# Nanobody design against a bacterial WYL domain-containing protein

The target is a WYL domain-containing protein from bacteria.

Target sequence: MLKKVKDAALSKGAKVAINAYIKEYGKMLKLNLDSEKKSITMEVLLEGEKEPLAVHVERYELTKENGKHFLKIYGIHTSRAWINTVAASYLEGKSFEIPEEYAKMLKVIV

Starting nanobody, numbered sequentially along the chain: QVQLVESGGGLVQPGGSLRLSCAASGFTLRSKFTSWVRQAPGEGFEWVSSIFNYGIVVDGDSAKGRFTTSRDDAKNTLYLQMSNLQPEDTGVYYCATIRKNDDTLEVESWGQGTQVTVSS

Here is the predicted structure of the unmutated complex.
């Protein structure tokens, strides 16, 4: 029961953080996070496309720098192989800032 | 003294709607991590939804698309608006406060629950 609460809260925080970064390129439709495996699955509707792109993140990290909270993601794989090289390079090593109200939500669960 | 009292349950037909309430006393709901949890007959507890001290709502699988969680800070009351109810939604619905204890989450306080029965 309570793991599902943790995963859902983390998913909401991660979705907000990542979507703020990718909003010029597409729209995050869905994000599910597994806090035990430290993995993420996403569906992203790229601008101009009709079918969602499936994205899998092998590992995420939560970090804190200068009083701000960040999500980092690693091991990005998508349902379209040609996109893997481009999208993964663009997003790999990127720090996604978690907005303050969502960071405060996450403090009560992590 | 801390108290949570659920109400608004009852018997409804499939497709029906109910609004559950959880009145809190002895503390301020706004300051707490609060959840709706349900238990079907002969089953374990299922998480329905949570609302955080800053008003952010996170829904469980059973709530998505059908249930809406809200909080009225002036009345110190948590609500669960349920729609399109089905027989599998039958059970006792509780509100609970959740706290973090080291690396784990635990229920701090429970209400007595309110019965929801969906039957034709």
């Amino acid at each position: 029961m309570l793991k599902k609460v943790k995963d859902a809260a983390l998913s909401k925080g991660a979705k907000v953080a990542i979507n703020a970064y990718i909003k010029e390129y597409g729209k995050m439709l869905k994000l599910n996070l597994d806090s035990e495996k430290k993995s993420i699955t996403m569906e992203v509707l790229l601008e101009g496309e009709k079918e969602p792109l499936a994205v899998h993140v092998e590992r995420y990290e939560l970090t804190k720098e200068n009083g701000k909270h960040f999500l980092k993601i690693y091991g990005i794989h998508t349902s379209r192989a040609w996109i893997n090289t481009v999208a993964a390079s663009y997003l790999e090593g990127k720090s996604f800032e978690i907005p303050e109200e969502y960071a405060k939500m996450l403090k009560v669960i992590v | 003294q801390v108290q949570l009292v659920e109400s608004g349950g009852g018997l409804v037909q499939p497709g029906g709607s109910l609004r559950l309430s959880c009145a809190a006393s002895g503390f301020t709901l706004r300051s707490k991590f609060t959840s709706w949890v349900r238990q079907a007959p002969g089953e374990g507890f299922e998480w329905v939804s949570s609302i955080f001290n800053y008003g952010i709502v996170v829904d469980g699988d059973s709530a998505k698309g059908r249930f809406t969680t809200s909080r009225d800070d002036a009345k110190n009351t948590l609500y669960l608006q349920m729609s399109n109810l089905q027989p599998e939604d039958t059970g006792v619905y509780y509100c609970a406060t959740i706290r973090k204890n080291d690396d784990t989450l635990e229920v701090e306080s429970w209400g007595q629950g309110t019965q929801v029965t969906v039957s034709s």

All structures and outcomes here are computed, and none has been checked by experiment.

## CDR2 and CDR3 along the target's C-terminal end

The first mutant combines Y54V in CDR2 with K100L in CDR3 and is a far poorer predicted binder than the starting design. Binder Tyr54 originally rests on target Lys104, while binder Lys100 lies against target Val108, Ile109 and Val110 and hydrogen-bonds to the Val110 backbone. The mutant cannot be placed reliably on the target. A leucine side chain cannot form that bond, which may matter, but the two replacements are not separated here.

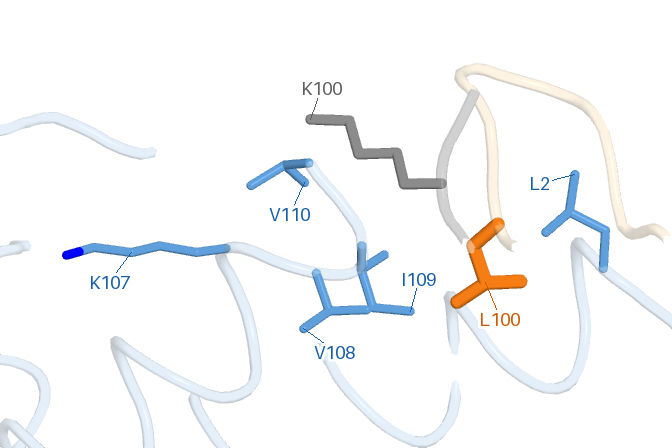
K100L near target Val108, Ile109 and Val110, with the old side chain in gray, the new one in orange and target residues in blue. Dashes in these pictures mark polar contacts in a single prediction; a bond that most other predictions lack is treated as absent in the text.

Pairing L29I in CDR1 with Y54V gives a design that is superior by the score. Binder residue 29 makes no lasting target contact as leucine or isoleucine. The compact Val54 keeps the contact with target Lys104 and adds hydrophobic Met105, and binder Phe33 now reaches target Val108. Neither replacement can be credited alone, although this result suggests that K100L was the liability in the previous mutant. Both L29I and Y54V are carried forward.

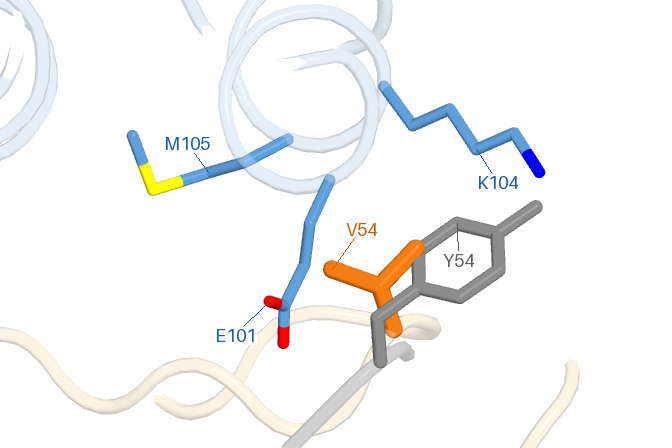
Y54V beside target Glu101, Lys104 and Met105.

With S50R in CDR2 and L105Y in CDR3, the mutant is far inferior by the score to the best design so far. Binder Ser50 only grazes target Val5, and binder Leu105 sits against target Leu2 and Ile109. No dependable pose emerges for the mutant. A long, charged arginine may fit badly beside a nonpolar valine, though the tyrosine could also contribute.

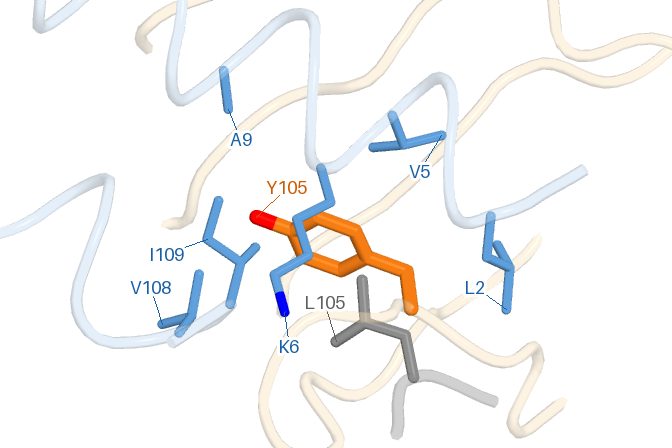
L105Y near target Leu2, Val5 and Ile109, with the mutant laid onto the earlier design's pose.

K100R together with L105Y makes a poorer predicted binder. Binder Arg100 hydrogen-bonds to the backbone of target Lys107 and Val110 but gives up the lysine's packing against Ile109 and Val110. Binder Tyr105 still meets target Leu2 and Ile109 and adds hydrogen bonds to the Val108 and Ile109 backbone. Elsewhere, binder Phe33 loses target Val5 and binder Phe52 loses target Ala9, so the new bonds may come at the expense of nonpolar fit.

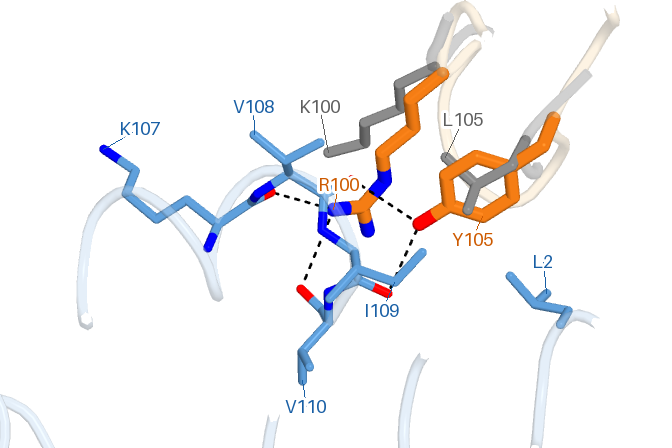
L105Y and K100R near target Leu2 and Lys107 through Val110, with the old binder laid onto the new pose.

L105F alone is also inferior by the score. The binder's phenylalanine touches target Leu2 and Ile109, as the leucine does, but binder Phe33 and Phe52 again part from target Val5 and Ala9, and binder Val54 leaves target Met105. With similar losses accompanying both tyrosine and phenylalanine, a rigid ring here probably shifts the binder on the helices.

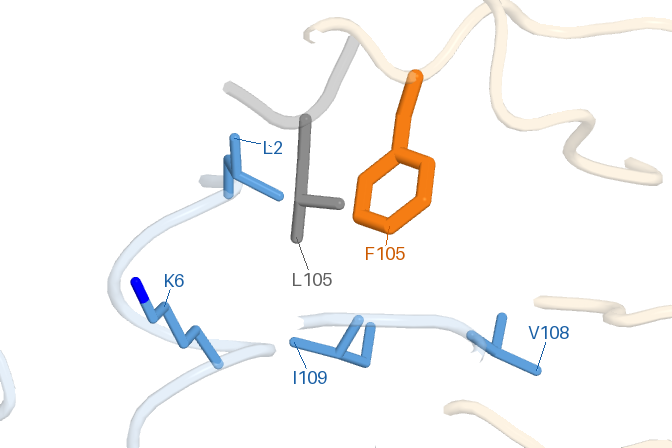
L105F among target Leu2, Lys6, Val108 and Ile109.

## The CDR2 face and the target's chain end

The CDR2 replacement F52Y yields a poorer predicted binder. Binder Phe52 bridges the target's N-terminal helix, at Ala9, and its C-terminal helix, at Met105, Val108 and Ile109. Tyrosine keeps Met105 and Val108 and picks up Lys104, but loses Ala9 and Ile109. Its neighbors rearrange: binder Phe33 trades target Val108 for Met105, Val58 gains Met105, Ile98 gains Val5, and Val54 loses Lys104 and Met105. The added hydroxyl seems ill suited to this nonpolar site.

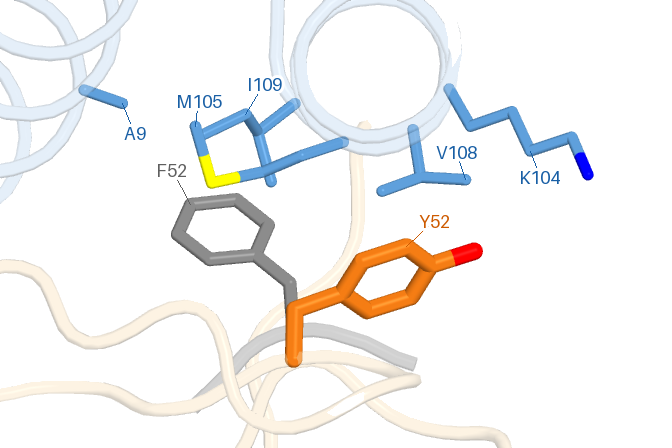
F52Y with target Ala9, Lys104, Met105, Val108 and Ile109.

By the score, K100A is far inferior to the best design so far. The binder's alanine still touches target Ile109, but both the packing on Val110 and the hydrogen bond to its backbone disappear. Binder Asp103 gains a backbone hydrogen bond to target Lys6, and binder Leu105 reaches target Val5 and Lys6, without making up the deficit. This single replacement suggests that a polar link to the target's chain end matters.

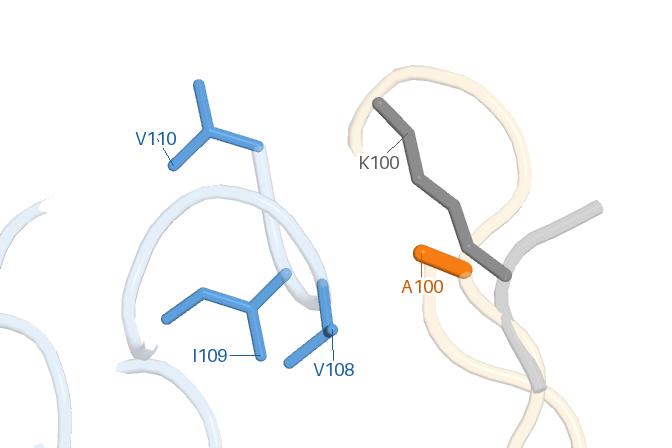
K100A beside target Val108, Ile109 and Val110.

A mutant carrying I56D in CDR2 and L105K in CDR3 is a much poorer predicted binder. Binder Ile56 normally nestles among target Lys12, Glu101, Tyr102 and Met105, and binder Leu105 covers target Leu2 and Ile109. The mutant's position on the target is uncertain. Both replacements put charge where an aliphatic side chain packed, and the aspartate could also repel Glu101, so either might be responsible.

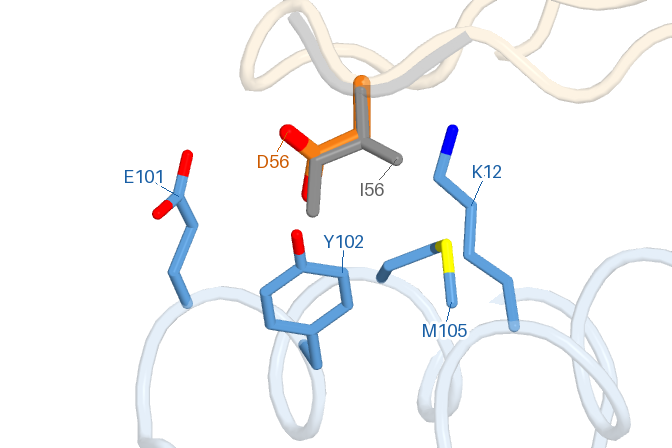
I56D near target Lys12, Glu101, Tyr102 and Met105, with the mutant laid onto the earlier design's pose.

I56W on its own is far inferior by the score. No reliable binding arrangement is found once tryptophan replaces the isoleucine that fits among target Lys12, Glu101, Tyr102 and Met105. Hydrophobicity alone appears insufficient at this site, where the indole is probably too large.

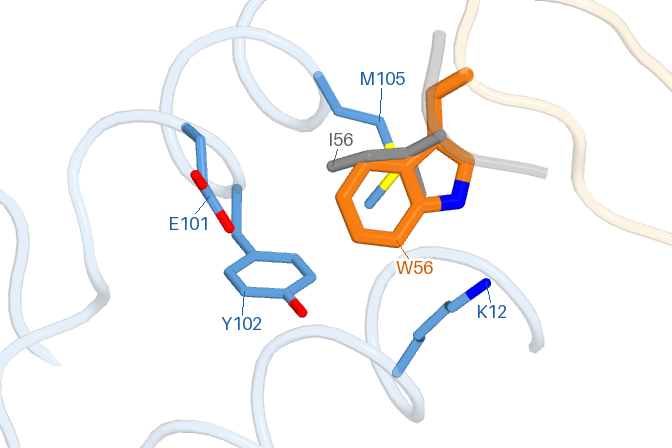
I56W with target Lys12, Glu101, Tyr102 and Met105.

Replacing a nearby CDR2 residue, V58R, produces a far poorer predicted binder. Binder Val58 lies against target Ala8, Ala9 and Lys12, whereas the mutant has no convincing pose. The small alanines let the binder approach the helix closely, which likely leaves little room for arginine and would put its charge near that of Lys12.

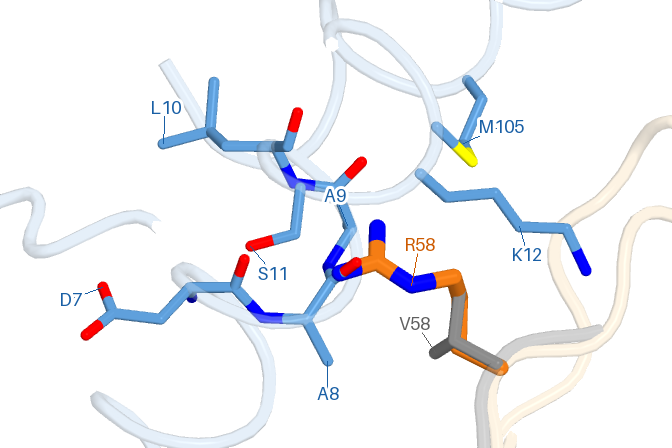
V58R beside target Asp7 through Lys12 and Met105, with the mutant laid onto the earlier design's pose.

The combination of V54F in CDR2 and I98T in CDR3 is inferior by the score. Binder Phe54 reaches the same target residues as valine, Lys104 and Met105, while Thr98 lacks even the isoleucine's light touch on target Leu2. Binder Phe33, Phe52 and Lys100 also lose packing on target Val5, Ala9 and Val110, respectively. The ring finds no new partner, but its effect cannot be told apart from the threonine's.

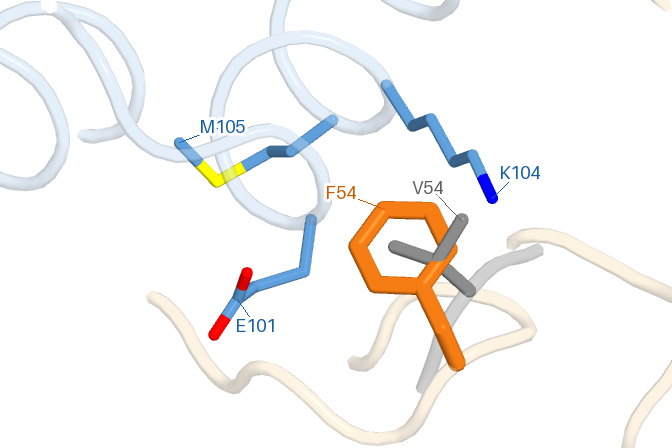
V54F next to target Glu101, Lys104 and Met105.

## Around target Val108

F33L in CDR1 gives a better predicted binder. Binder Phe33 contacts target Val5, Val108 and Ile109, and leucine retains only Val108. Meanwhile, binder Asp103 forms a backbone hydrogen bond to target Lys6, and binder Leu105 extends to target Val5 and Lys6. The smaller side chain may let CDR3 settle against the N-terminal helix. K100A produced these same gains, so they seem to help only while residue 100 keeps its hold on the target's chain end. F33L is carried forward.

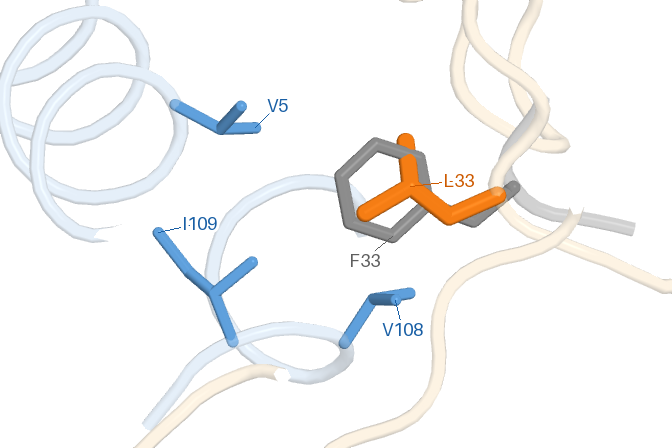
F33L with target Val5, Val108 and Ile109.

The mutant with N53P in CDR2 and K100N in CDR3 is superior by the score. Binder Asn53 only brushes target Lys104 and Val108, whereas proline packs against Val108 and may stiffen the loop. Binder Asn100 gives up the lysine's packing on target Val110, keeps that on Ile109, and hydrogen-bonds to the backbone of Val108, Ile109 and Val110. A short amide, able to donate and accept hydrogen bonds, plausibly suits this exposed backbone. The individual contributions are unresolved, and both replacements are kept.

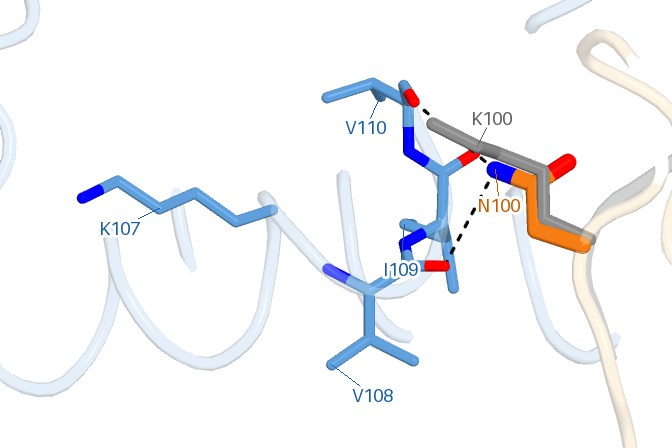
K100N beside target Lys107, Val108, Ile109 and Val110.

## CDR3 by the N-terminal helix and CDR2 across the helix pair

I98M leaves the score about level with that of the best design so far. The binder's methionine keeps the contact with target Leu2 and extends to Val5. However, binder Leu105 loses target Leu2, and binder Asn100 loses its bond to the target Val108 backbone. Gains and losses appear to cancel, and Ile98 stays.

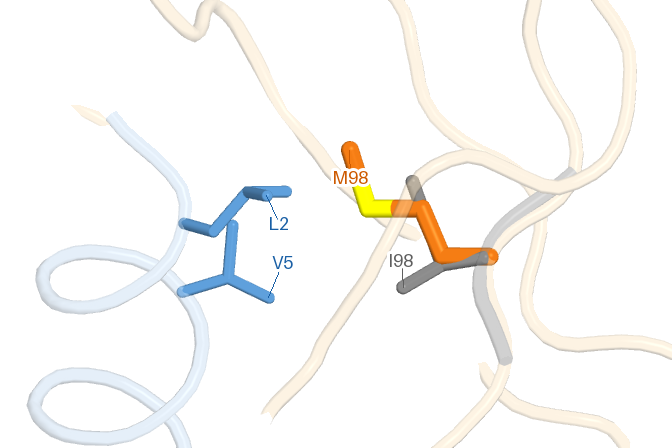
I98M near target Leu2 and Val5.

Two CDR2 replacements, S50W and F52K, make a far poorer predicted binder. Binder Ser50 lies at the edge of target Val5, and binder Phe52 spans target Ala9, Met105, Val108 and Ile109. The mutant cannot be positioned with confidence. Tryptophan may crowd the helix, and lysine would bring charge into a hydrophobic patch; either could account for the result.

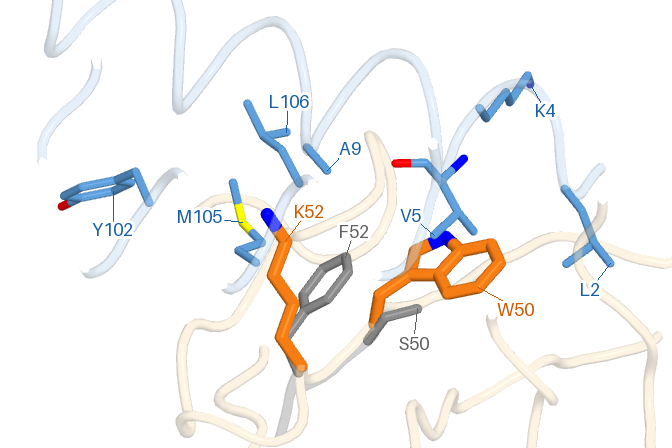
F52K and S50W near target Val5, Ala9, Tyr102 and Met105, with the mutant laid onto the earlier design's pose.

V54Y with the CDR3 replacement D103W proves far inferior by the score. Restoring binder Tyr54 keeps target Lys104 but forfeits Met105. Binder Trp103 preserves the aspartate's backbone hydrogen bond to target Lys6 and adds packing on Val110, although it removes a negative charge near that lysine. These modest contact changes do not explain so large a drop, and neither replacement is isolated.

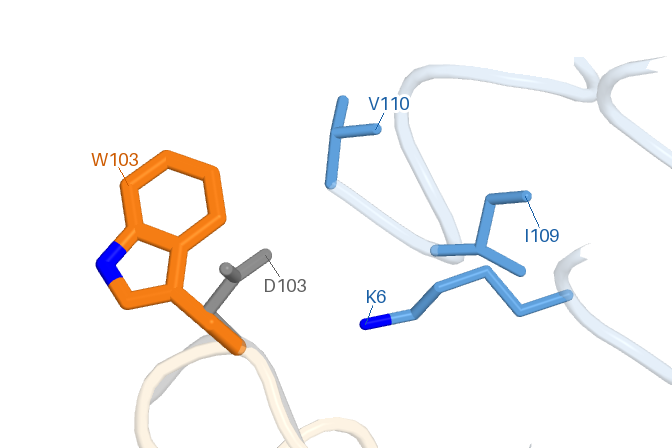
D103W with target Lys6, Ile109 and Val110.

E106Y in CDR3 is neither a better nor a poorer predicted binder to any clear degree. Glutamate and tyrosine alike only skim target Leu2, although binder Val107 gains a contact with it in the mutant. The position seems peripheral, and the replacement is not adopted.

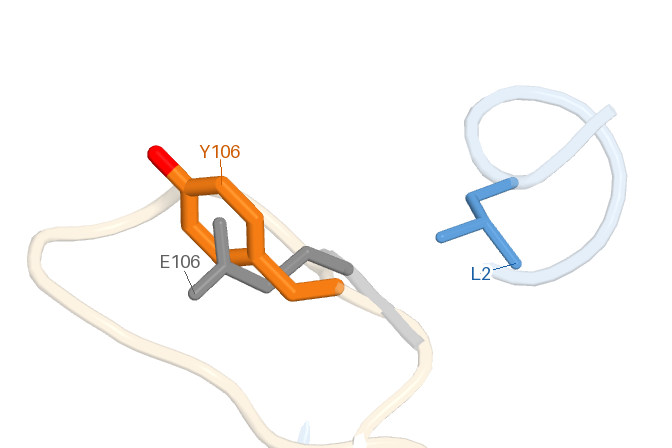
E106Y beside target Leu2.

Combining V54S with N101R in CDR3 gives a mutant that is inferior by the score. Where binder Val54 sits against target Lys104 and Met105, serine makes only glancing contact with target Glu101 and Met105. Binder residue 101 has no consistent target partner as asparagine or arginine. Lost nonpolar packing at position 54 is the likelier cause, though an indirect effect of the arginine remains possible.

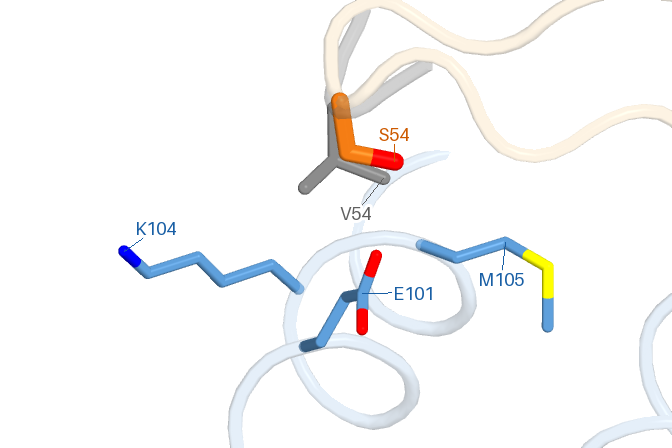
V54S near target Glu101, Lys104 and Met105.

D59T in CDR2 with I98G in CDR3 results in a much poorer predicted binder. Binder residue 59 has no lasting contact before or after, while glycine removes the packing of binder Ile98 against target Leu2. Glycine may also loosen the base of CDR3, but the contacts alone do not account for the size of the decline, and a role for D59T cannot be excluded.

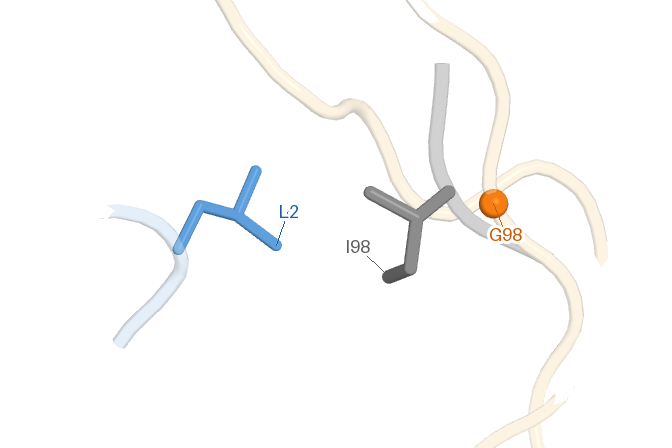
I98G near target Leu2.

## The complete interface

The best design overall carries L29I, F33L, N53P, Y54V and K100N. It is far superior to the starting nanobody by the score, and its interface is predicted with confidence.

Final sequence: QVQLVESGGGLVQPGGSLRLSCAASGFTIRSKLTSWVRQAPGEGFEWVSSIFPVGIVVDGDSAKGRFTTSRDDAKNTLYLQMSNLQPEDTGVYYCATIRNNDDTLEVESWGQGTQVTVSS

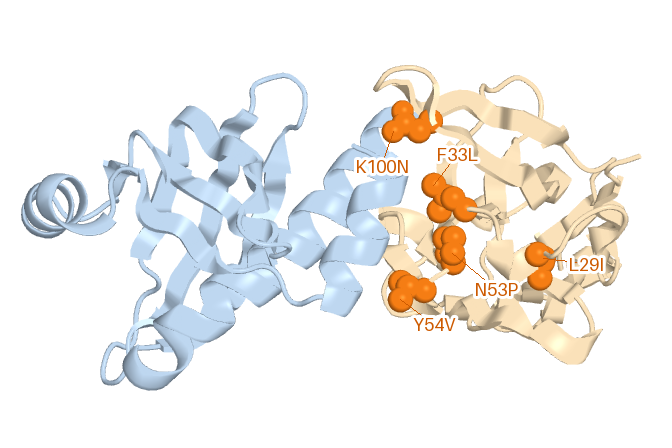
The final complex, with the target in pale blue, the binder in pale orange and side chains that differ from the start as orange spheres.

The predictions favor a closely fitted, mostly nonpolar surface across the target's N-terminal and C-terminal helices. Binder Phe52 bridges target Ala9, Met105, Val108 and Ile109, and is preferred even to tyrosine. Around it, modestly sized hydrophobic residues fit best: binder Leu33 and Pro53 on target Val108, Val54 on Lys104 and Met105, Ile56 on Glu101, Tyr102 and Met105, and Val58 on Ala8 and Ala9. The support for Pro53 and Val54 comes only from paired replacements.

In CDR3, the predictions favor leucine at position 105, against target Leu2, Val5, Lys6 and Ile109, and isoleucine or methionine at 98, against Leu2. Position 100 calls for a side chain that hydrogen-bonds to the target's C-terminal backbone, as asparagine does in the best design. Backbone hydrogen bonds from binder Val57 to target Lys12 and from Asp103 to Lys6 complete the polar contacts. Binder framework residues Val37, Phe45 and Trp47 cover target Met1, with Trp47 also on Lys4, Val5 and Ala8, though none of the three is varied here.

The predictions disfavor alanine at binder position 100, tryptophan at 56, arginine at 58 and aromatic rings at 105. Less directly, the paired replacements argue against bulk at 50, charge at 52, 56 or 105, and a shortened side chain at 98. Throughout, they favor preserving the fit across both helices over adding contacts at any one position.